# Nanobody mutations at the interface with an Aliikangiella response regulator

The target was a response regulator from Aliikangiella.

Target sequence: MHLLVADDNEINLRVACAYLKALGIPAESIHTASNGREATELCDQQDFDLIFMDIQMPEVDGIEATRQILKNKEIKPAIVALTANTSEEAEREYRKAGMQMVLHKPVNKSAFMSALKLAQTT

Starting nanobody, numbered sequentially along the chain: DVQLQESGGGLVQAGGSLRLSCAASGSTLSDYAVGWWRQAPGKEREFVARILIGGNIKLADSVKGRFTISIDSAENTLALQMNRLKPEDTAVYYCFAIRTLEYWGQGTQVTVSS

Co-folded model of the target and the binder:
């Protein structure tokens, strides 16, 4: 299992990684990106089972990054939105872009545990 | 909200087959990531199989080649075809759907005798 967390806020990345480690994910299985461009570049270099994608990132936002990744990958990751926006319109937009779940900020440990079920192998 | 109800469990001899079904109401299953988990007596619940929104399938290594997962969109049901059953497959099987929240069925018992 290989995971990617993309968020332009370093504190959010550290918190997400801490939750994933506490849920039993090995540190070497967790990758991070600080923006949408970096996320798409990492996906060009390897396959991920699950991506936690912050929506509001500069230059390449999470929706655009998701579309690029899913267009370019034959083996598609499960992509989960991270957002402060709770509107139904935003949720429909994220699903239309191909996201599997929407997690509302602030994201807690149980939300990460739920999303891990999308990539669980055991 | 979606409500899930499993059926098709029972007693079967080793080497036999069963087909589990999960009927959904309240929402369309293809709008969710869906799957099956199981729990053997005295053990934690474990992953069996799932289908992502868009159709991507994953099975646990212990069931690959023996189990098949599918959605019947017309009937709004999730199925698990279980072939070449082993005593180790004995468990309560739970249907599961996820989007923002998790939804679980009540479970159906599968017992595989030697």
């Amino acid at each position: 299992m290989h995971l990617l967390v993309a968020d332009d806020n370093e504190i959010n990345l550290r918190v997400a990684c801490a939750y994933l480690k506490a849920l039993g994910i090995p540190a070497e299985s967790i990758h991070t990106a600080s923006n949408g461009r970096e996320a798409t570049e990492l996906c060009d270099q390897q396959d991920f089972d699950l991506i936690f994608m912050d929506i509001q990132m500069p230059e390449v936002d999470g929706i655009e990054a998701t579309r690029q990744i899913l267009k370019n990958k034959e083996i598609k990751p499960a992509i989960v939105a991270l957002t402060a926006n709770t509107s139904e319109e935003a949720e429909r937009e994220y699903r239309k872009a191909g996201m599997q779940m929407v997690l509302h900020k602030p994201v807690n440990k149980s939300a990460f545990m739920s999303a891990l079920k999308l990539a669980q192998t055991t | 909200d979606v409500q899930l109800q499993e059926s098709g469990g029972g007693l079967v001899q080793a080497g036999g087959s069963l087909r589990l079904s999960c009927a959904a109401s309240g929402s369309t299953l293809s709008d969710y990531a869906v799957g099956w988990w199981r729990q053997a007596p005295g053990k934690e619940r474990e992953f069996v199989a799932r289908i992502l929104i868009g159709g991507n399938i994953k099975l646990a290594d212990s069931v690959k080649g023996r189990f098949t997962i599918s959605i019947d969109s017309a009937e709004n049901t999730l199925a698990l075809q279980m072939n070449r059953l082993k005593p180790e497959d004995t468990a309560v099987y739970y249907c599961f759907a996820i989007r923002t929240l998790e939804y679980w069925g009540q479970g159906t018992q599968v017992t595989v005798s030697s």

All structures and binding changes described here were predicted by a computational model, not measured.

## CDR2 and CDR3 around target Q100 and M101

Trial 1 combined L to A at position 52 and I to L at position 53, in CDR2, with T to H at position 100, in CDR3. The resulting nanobody was a much looser predicted binder than the starting design. Originally, L52 lay against target A78, Q100 and L118, I53 touched target Q100 and hydrogen-bonded to it through its backbone, and T100 hydrogen-bonded to target E91. The variant could not be placed reliably, and no single mutation could be blamed.

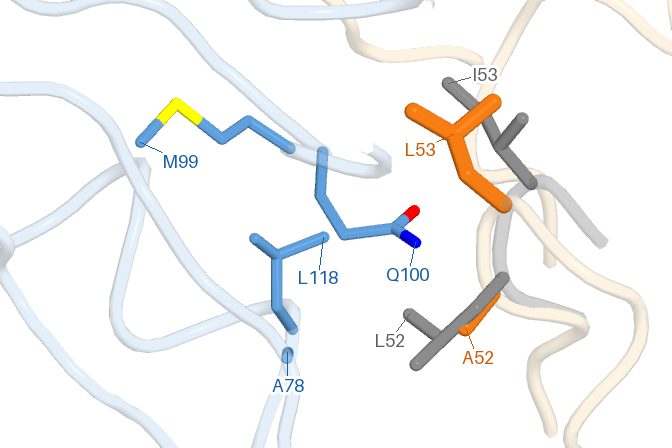
Mutations I to L at 53 and L to A at 52, overlaid on the earlier pose near target A78, Q100 and L118, with old side chains gray, new ones orange and target residues blue. Here and below, any dashes link polar atoms that lie close in one sampled model; some don't hold up in repeat predictions, and the text doesn't count them.

In trial 2, there was reason to expect that I to M at position 98 weakened binding. In CDR3, I98 had rested against target M101, on a strand, and S114, on a helix. Methionine touched target K117 instead, suggesting that a long, flexible chain fitted between strand and helix less well than a compact, branched one.

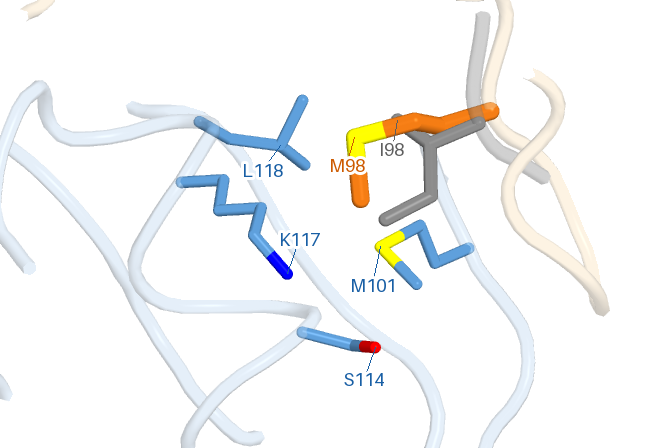
Mutation I to M at 98, with target M101, S114, K117 and L118.

The predicted outcome of trial 3, L to H at position 52, was a large loss of binding. The model found no dependable arrangement for the complex. Leucine's neighbors had included the nonpolar target residues A78 and L118, which were probably a poor match for a flat, polar ring.

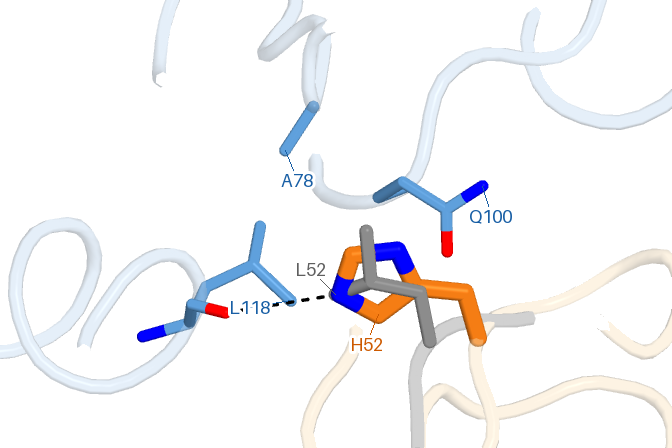
Mutation L to H at 52, with target A78, Q100 and L118.

The trial 4 variant, I to Y at position 98, was expected to bind far less tightly than the working design, still the starting sequence. Its position on the target was uncertain. Tyrosine may have been too bulky for the space isoleucine occupied beside target M101 and S114.

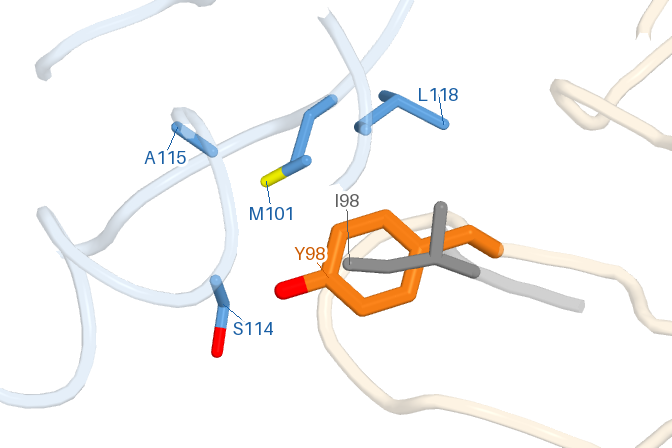
Mutation I to Y at 98, with target M101, S114, A115 and L118.

Trial 5 evaluated I to S at position 53, which gave a looser predicted binder. Serine kept the backbone hydrogen bond to target Q100 and added a side-chain bond, but isoleucine's packing there disappeared, as did that of binder E102 on target S114. The added bond apparently did not compensate for the lost contact surface.

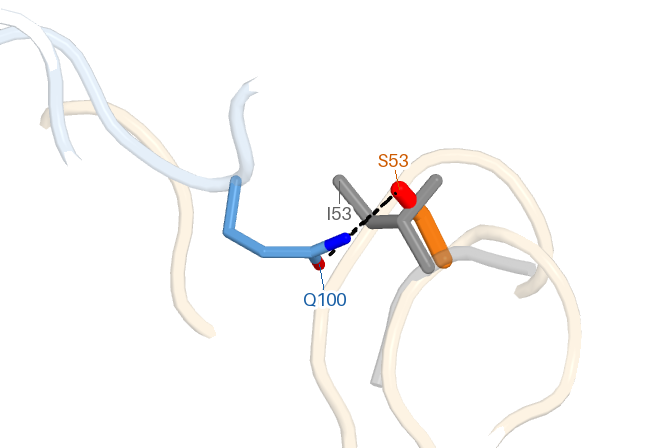
Mutation I to S at 53, with target Q100.

## The target's C-terminal helix and nearby residues

Trial 6 introduced R to I at position 50, F to L at position 96 and I to V at position 98, and there was reason to expect much weaker binding. R50 in CDR2 had hydrogen-bonded to the backbone of target L118, while F96 and I98 in CDR3 lay against the same helix at K117 and S114. No trustworthy complex emerged. Each replacement was smaller, so several supports may have weakened at once.

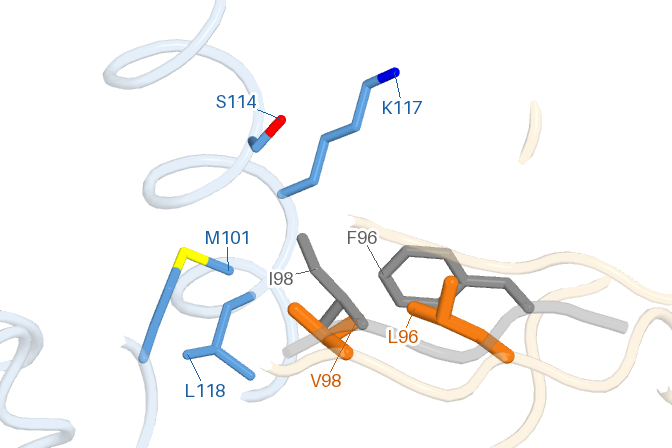
Mutations I to V at 98 and F to L at 96, with target M101, S114, K117 and L118.

Trial 7 combined I to N at position 53, K to W at position 58 and T to I at position 100. The computed outcome was a large loss of binding, and the complex could not be modelled with confidence. Tryptophan could not form the salt bridge from K58 in CDR2 to target D49, nor could isoleucine's side chain replace threonine's hydrogen bond to target E91. The individual effects remained unresolved.

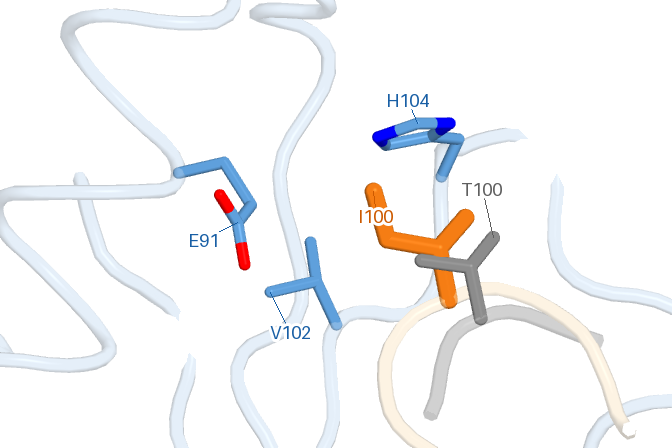
Mutation T to I at 100, with target E91, V102 and H104.

The trial 8 variant, R to T at position 50, was predicted to bind less tightly than the working design. Arginine had reached the backbone of target L118, whereas threonine made no persistent contact. Carbonyl groups near the end of a helix often lack hydrogen-bond partners, and threonine was probably too short to supply one.

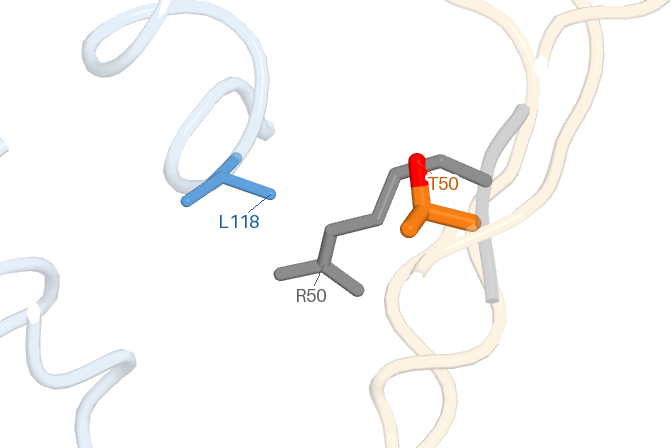
Mutation R to T at 50, with target L118.

## The CDR loops near target R95, Q100 and K117

Trial 9 evaluated D to T at position 31, I to Q at position 53 and R to N at position 99. The result was a tighter predicted binder and became the working design. Position 31, in CDR1, had no lasting target contact before or after, and Q53 kept the backbone bond to target Q100 without isoleucine's packing. In CDR3, R99 had pressed against the similarly charged target R95, whereas N99 only grazed that region.

Elsewhere, binder W37 gained a hydrogen bond to the backbone of target K117, binder F47 met target A119 and binder N56 met target K76, while I98 lost its packing on target S114. These shifts suggested a slight resettling of the nanobody, which could not be assigned to any one mutation.

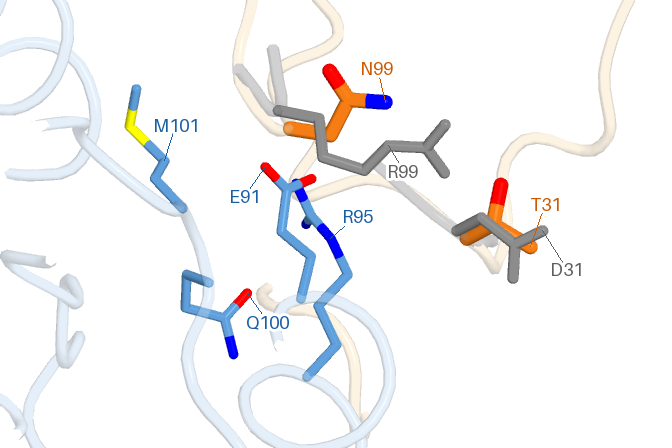
Mutations R to N at 99 and D to T at 31, with target E91, R95, Q100 and M101.

In trial 10, there was reason to expect that E to I at position 102 greatly weakened binding. This CDR3 glutamate had hydrogen-bonded to target S114 and formed a salt bridge with target K117. Isoleucine's hydrocarbon side chain could do neither, which probably explained why no reliable complex was obtained.

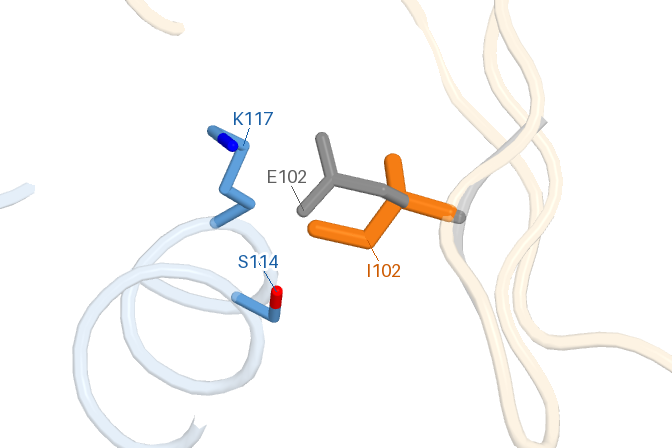
Mutation E to I at 102, overlaid on the earlier pose beside target S114 and K117.

The modelled outcome of trial 11, Q to L at position 53, was a loss of binding. Leucine kept the backbone bond to target Q100 and added packing there. However, the contacts that binder W37, F47 and N56 had gained in trial 9 disappeared, and several starting contacts returned. Glutamine thus seemed to favor a better overall fit, despite making less local contact.

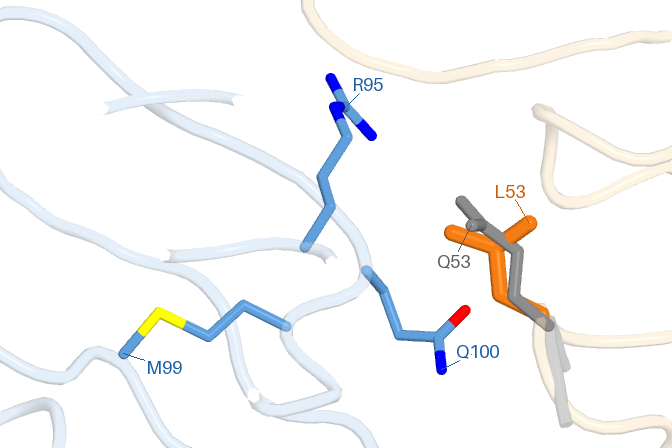
Mutation Q to L at 53, with target R95, M99 and Q100.

The trial 12 variant carried K to R at position 58, I to R at position 98 and N to K at position 99, and was expected to bind far less tightly than the working design. No convincing placement was found. Arginine at 98 introduced a charge where isoleucine had contacted target M101, K117 and L118, and lysine at 99 would lie near target R95. Burial of charge was a plausible cause, but was not tested alone.

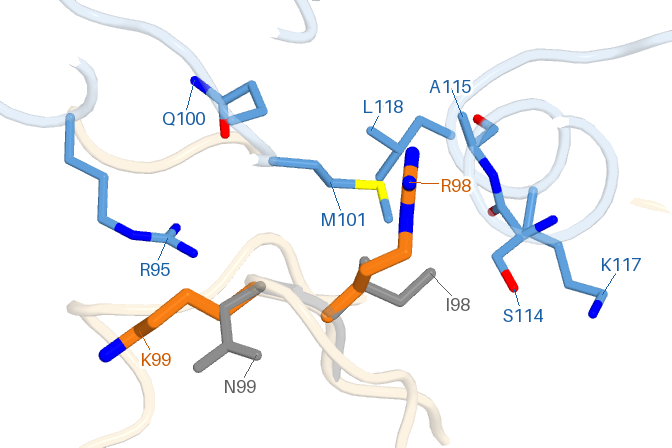
Mutations I to R at 98 and N to K at 99, overlaid on the earlier pose near target R95, M101, K117 and L118.

## CDR2 and the interface margin

Trial 13 evaluated N to A at position 56, in CDR2. It produced a tighter predicted binder and was carried forward. Asparagine had leaned on target K76, which alanine scarcely reached. The contacts did not explain the gain, although removing a polar group that lacked a hydrogen-bond partner may have helped.

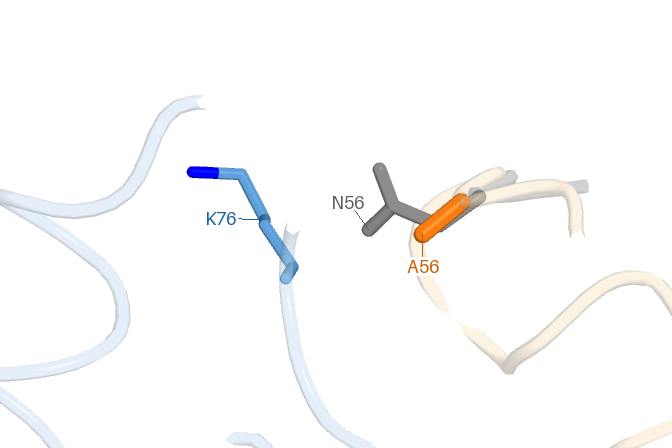
Mutation N to A at 56, with target K76.

Trial 14 paired L to M at position 52 with N to S at position 99, and there was reason to expect much weaker binding. L52 had fitted against target A78 and Q100, while N99 had only brushed the target. The variant's placement was unreliable. Given trial 3, losing leucine's shape was the likelier cause, though serine could have contributed.

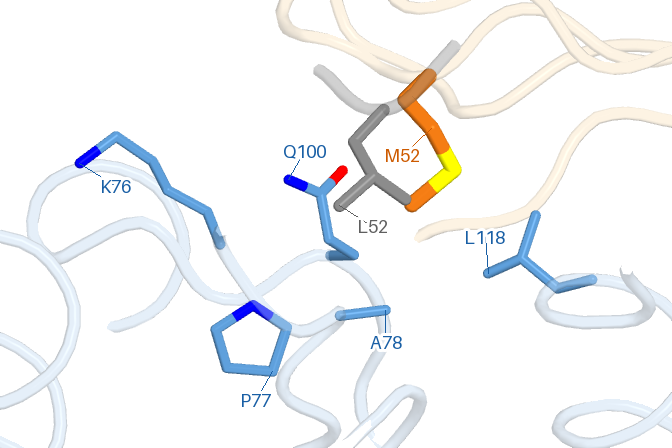
Mutation L to M at 52, with target K76, A78, Q100 and L118.

The predicted outcome of trial 15, L to I at position 59, was no real change in binding, and L59 was retained. Either side chain at this CDR2 position only skimmed target Q120, so exchanging similar hydrophobic residues presumably mattered little.

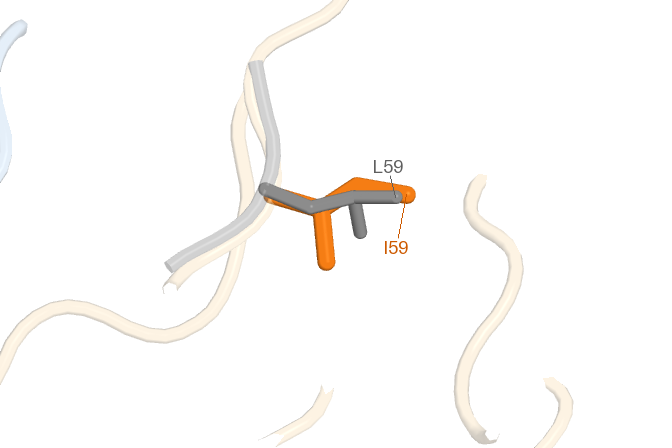
Mutation L to I at 59, with no target residue near enough to be drawn.

## CDR3 and its neighbors along the target's helices

The trial 16 variant, E to D at position 102, was expected to bind much less tightly than the working design. Aspartate preserved the hydrogen bond to target S114 and the salt bridge to target K117, but lost glutamate's packing against them. Charge alone therefore seemed insufficient, and glutamate's extra methylene group probably supplied useful reach and contact surface.

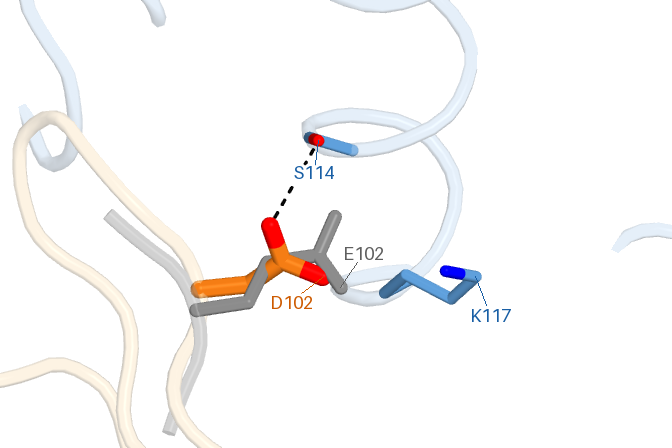
Mutation E to D at 102, with target S114 and K117.

Trial 17 evaluated K to S at position 58 together with F to W at position 96. The resulting nanobody was a tighter predicted binder and became the working design. Serine gave up the salt bridge to target D49 and made no stable contact. By this stage F96 only grazed target K117 and L118, whereas the larger tryptophan ring lay against K117, a lysine whose long chain suits an aromatic partner.

Binder R50 gained a hydrogen bond to the K117 backbone as W37 lost its own. Framework residues W37 and F47 settled against target Q120 and T121, while F47 left target A119 and L52 left target A78. Better packing plausibly contributed, but neither mutation was tested separately.

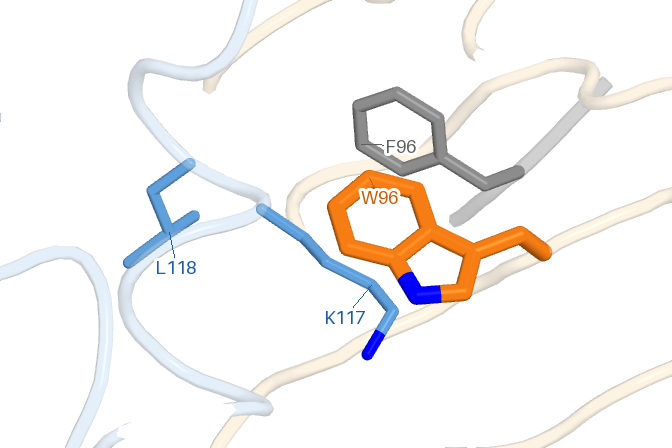
Mutation F to W at 96, with target K117 and L118.

Trial 18 introduced A to T at position 33, L to K at position 52 and E to L at position 102, and there was reason to expect far weaker binding. A33 in CDR1 had only lightly touched target Q100 and L118. The other mutations placed a charge where leucine met Q100 and removed the acidic partner of target K117. The model gave no credible complex, consistent with earlier substitutions at 52 and 102, though the contributions could not be separated.

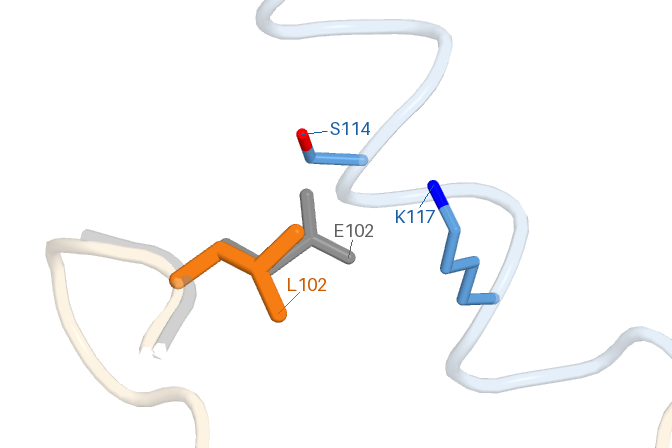
Mutation E to L at 102, overlaid on the earlier pose beside target S114 and K117.

The computed outcome of trial 19, N to R at position 99, was a gain in binding, and the mutation was kept. Arginine preserved the backbone-to-backbone hydrogen bond that N99 by then made with target V102. It also formed a salt bridge with target E91 and lay against target R95, which binder T31 and Q53 now contacted too. These additions apparently outweighed the repulsion between the arginines. The starting R99 had lacked this salt bridge, suggesting that the residue's value depended on its surroundings.

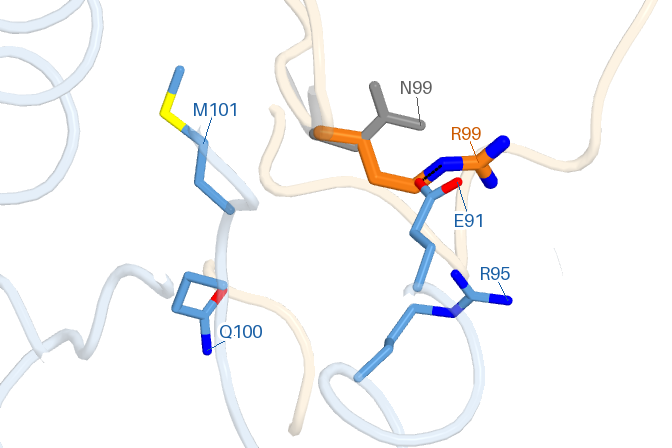
Mutation N to R at 99, with target E91, R95, Q100 and M101.

## The overall interface

The trial 19 variant was the best design overall, with a confidently modelled interface and much stronger predicted binding than the start. It carried T31, Q53, A56, S58 and W96, with position 99 restored to arginine.

Final sequence: DVQLQESGGGLVQAGGSLRLSCAASGSTLSTYAVGWWRQAPGKEREFVARILQGGAISLADSVKGRFTISIDSAENTLALQMNRLKPEDTAVYYCWAIRTLEYWGQGTQVTVSS

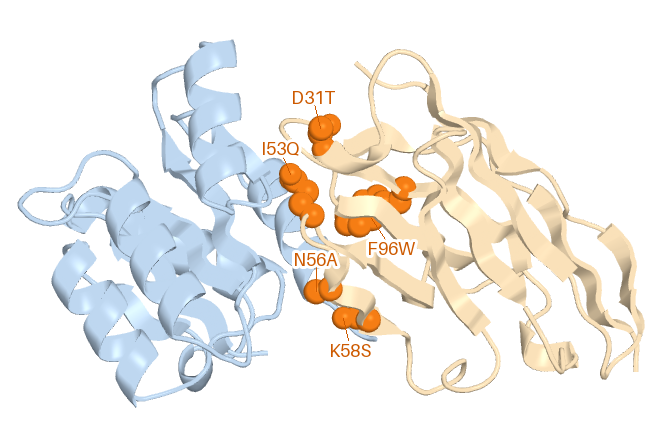
The final complex, with the target pale blue, the binder pale orange and side chains differing from the start as orange spheres.

The predictions favored a binder that enclosed target K117, with aromatic residues at 37, 96 and 104 and the full length of glutamate at 102. Along the same helix, they favored a long hydrogen-bond donor, R50, reaching the target backbone, while binder F47 covered target Q120 and T121. Branched hydrophobic residues suited positions 52 and 98, with leucine against target Q100 and isoleucine among target M101, S114 and L118. Near target E91 and R95, the preferred residues were glutamine at 53 and, once it could pair with E91, arginine at 99. A small residue suited position 56, and the salt bridge from 58 was dispensable, at least alongside W96.

The predictions argued against shortening R50, shortening or neutralizing E102, replacing L52 with polar or more flexible residues, and putting a longer or bulkier side chain at 98. An added local contact was not enough when packing or fit was lost elsewhere.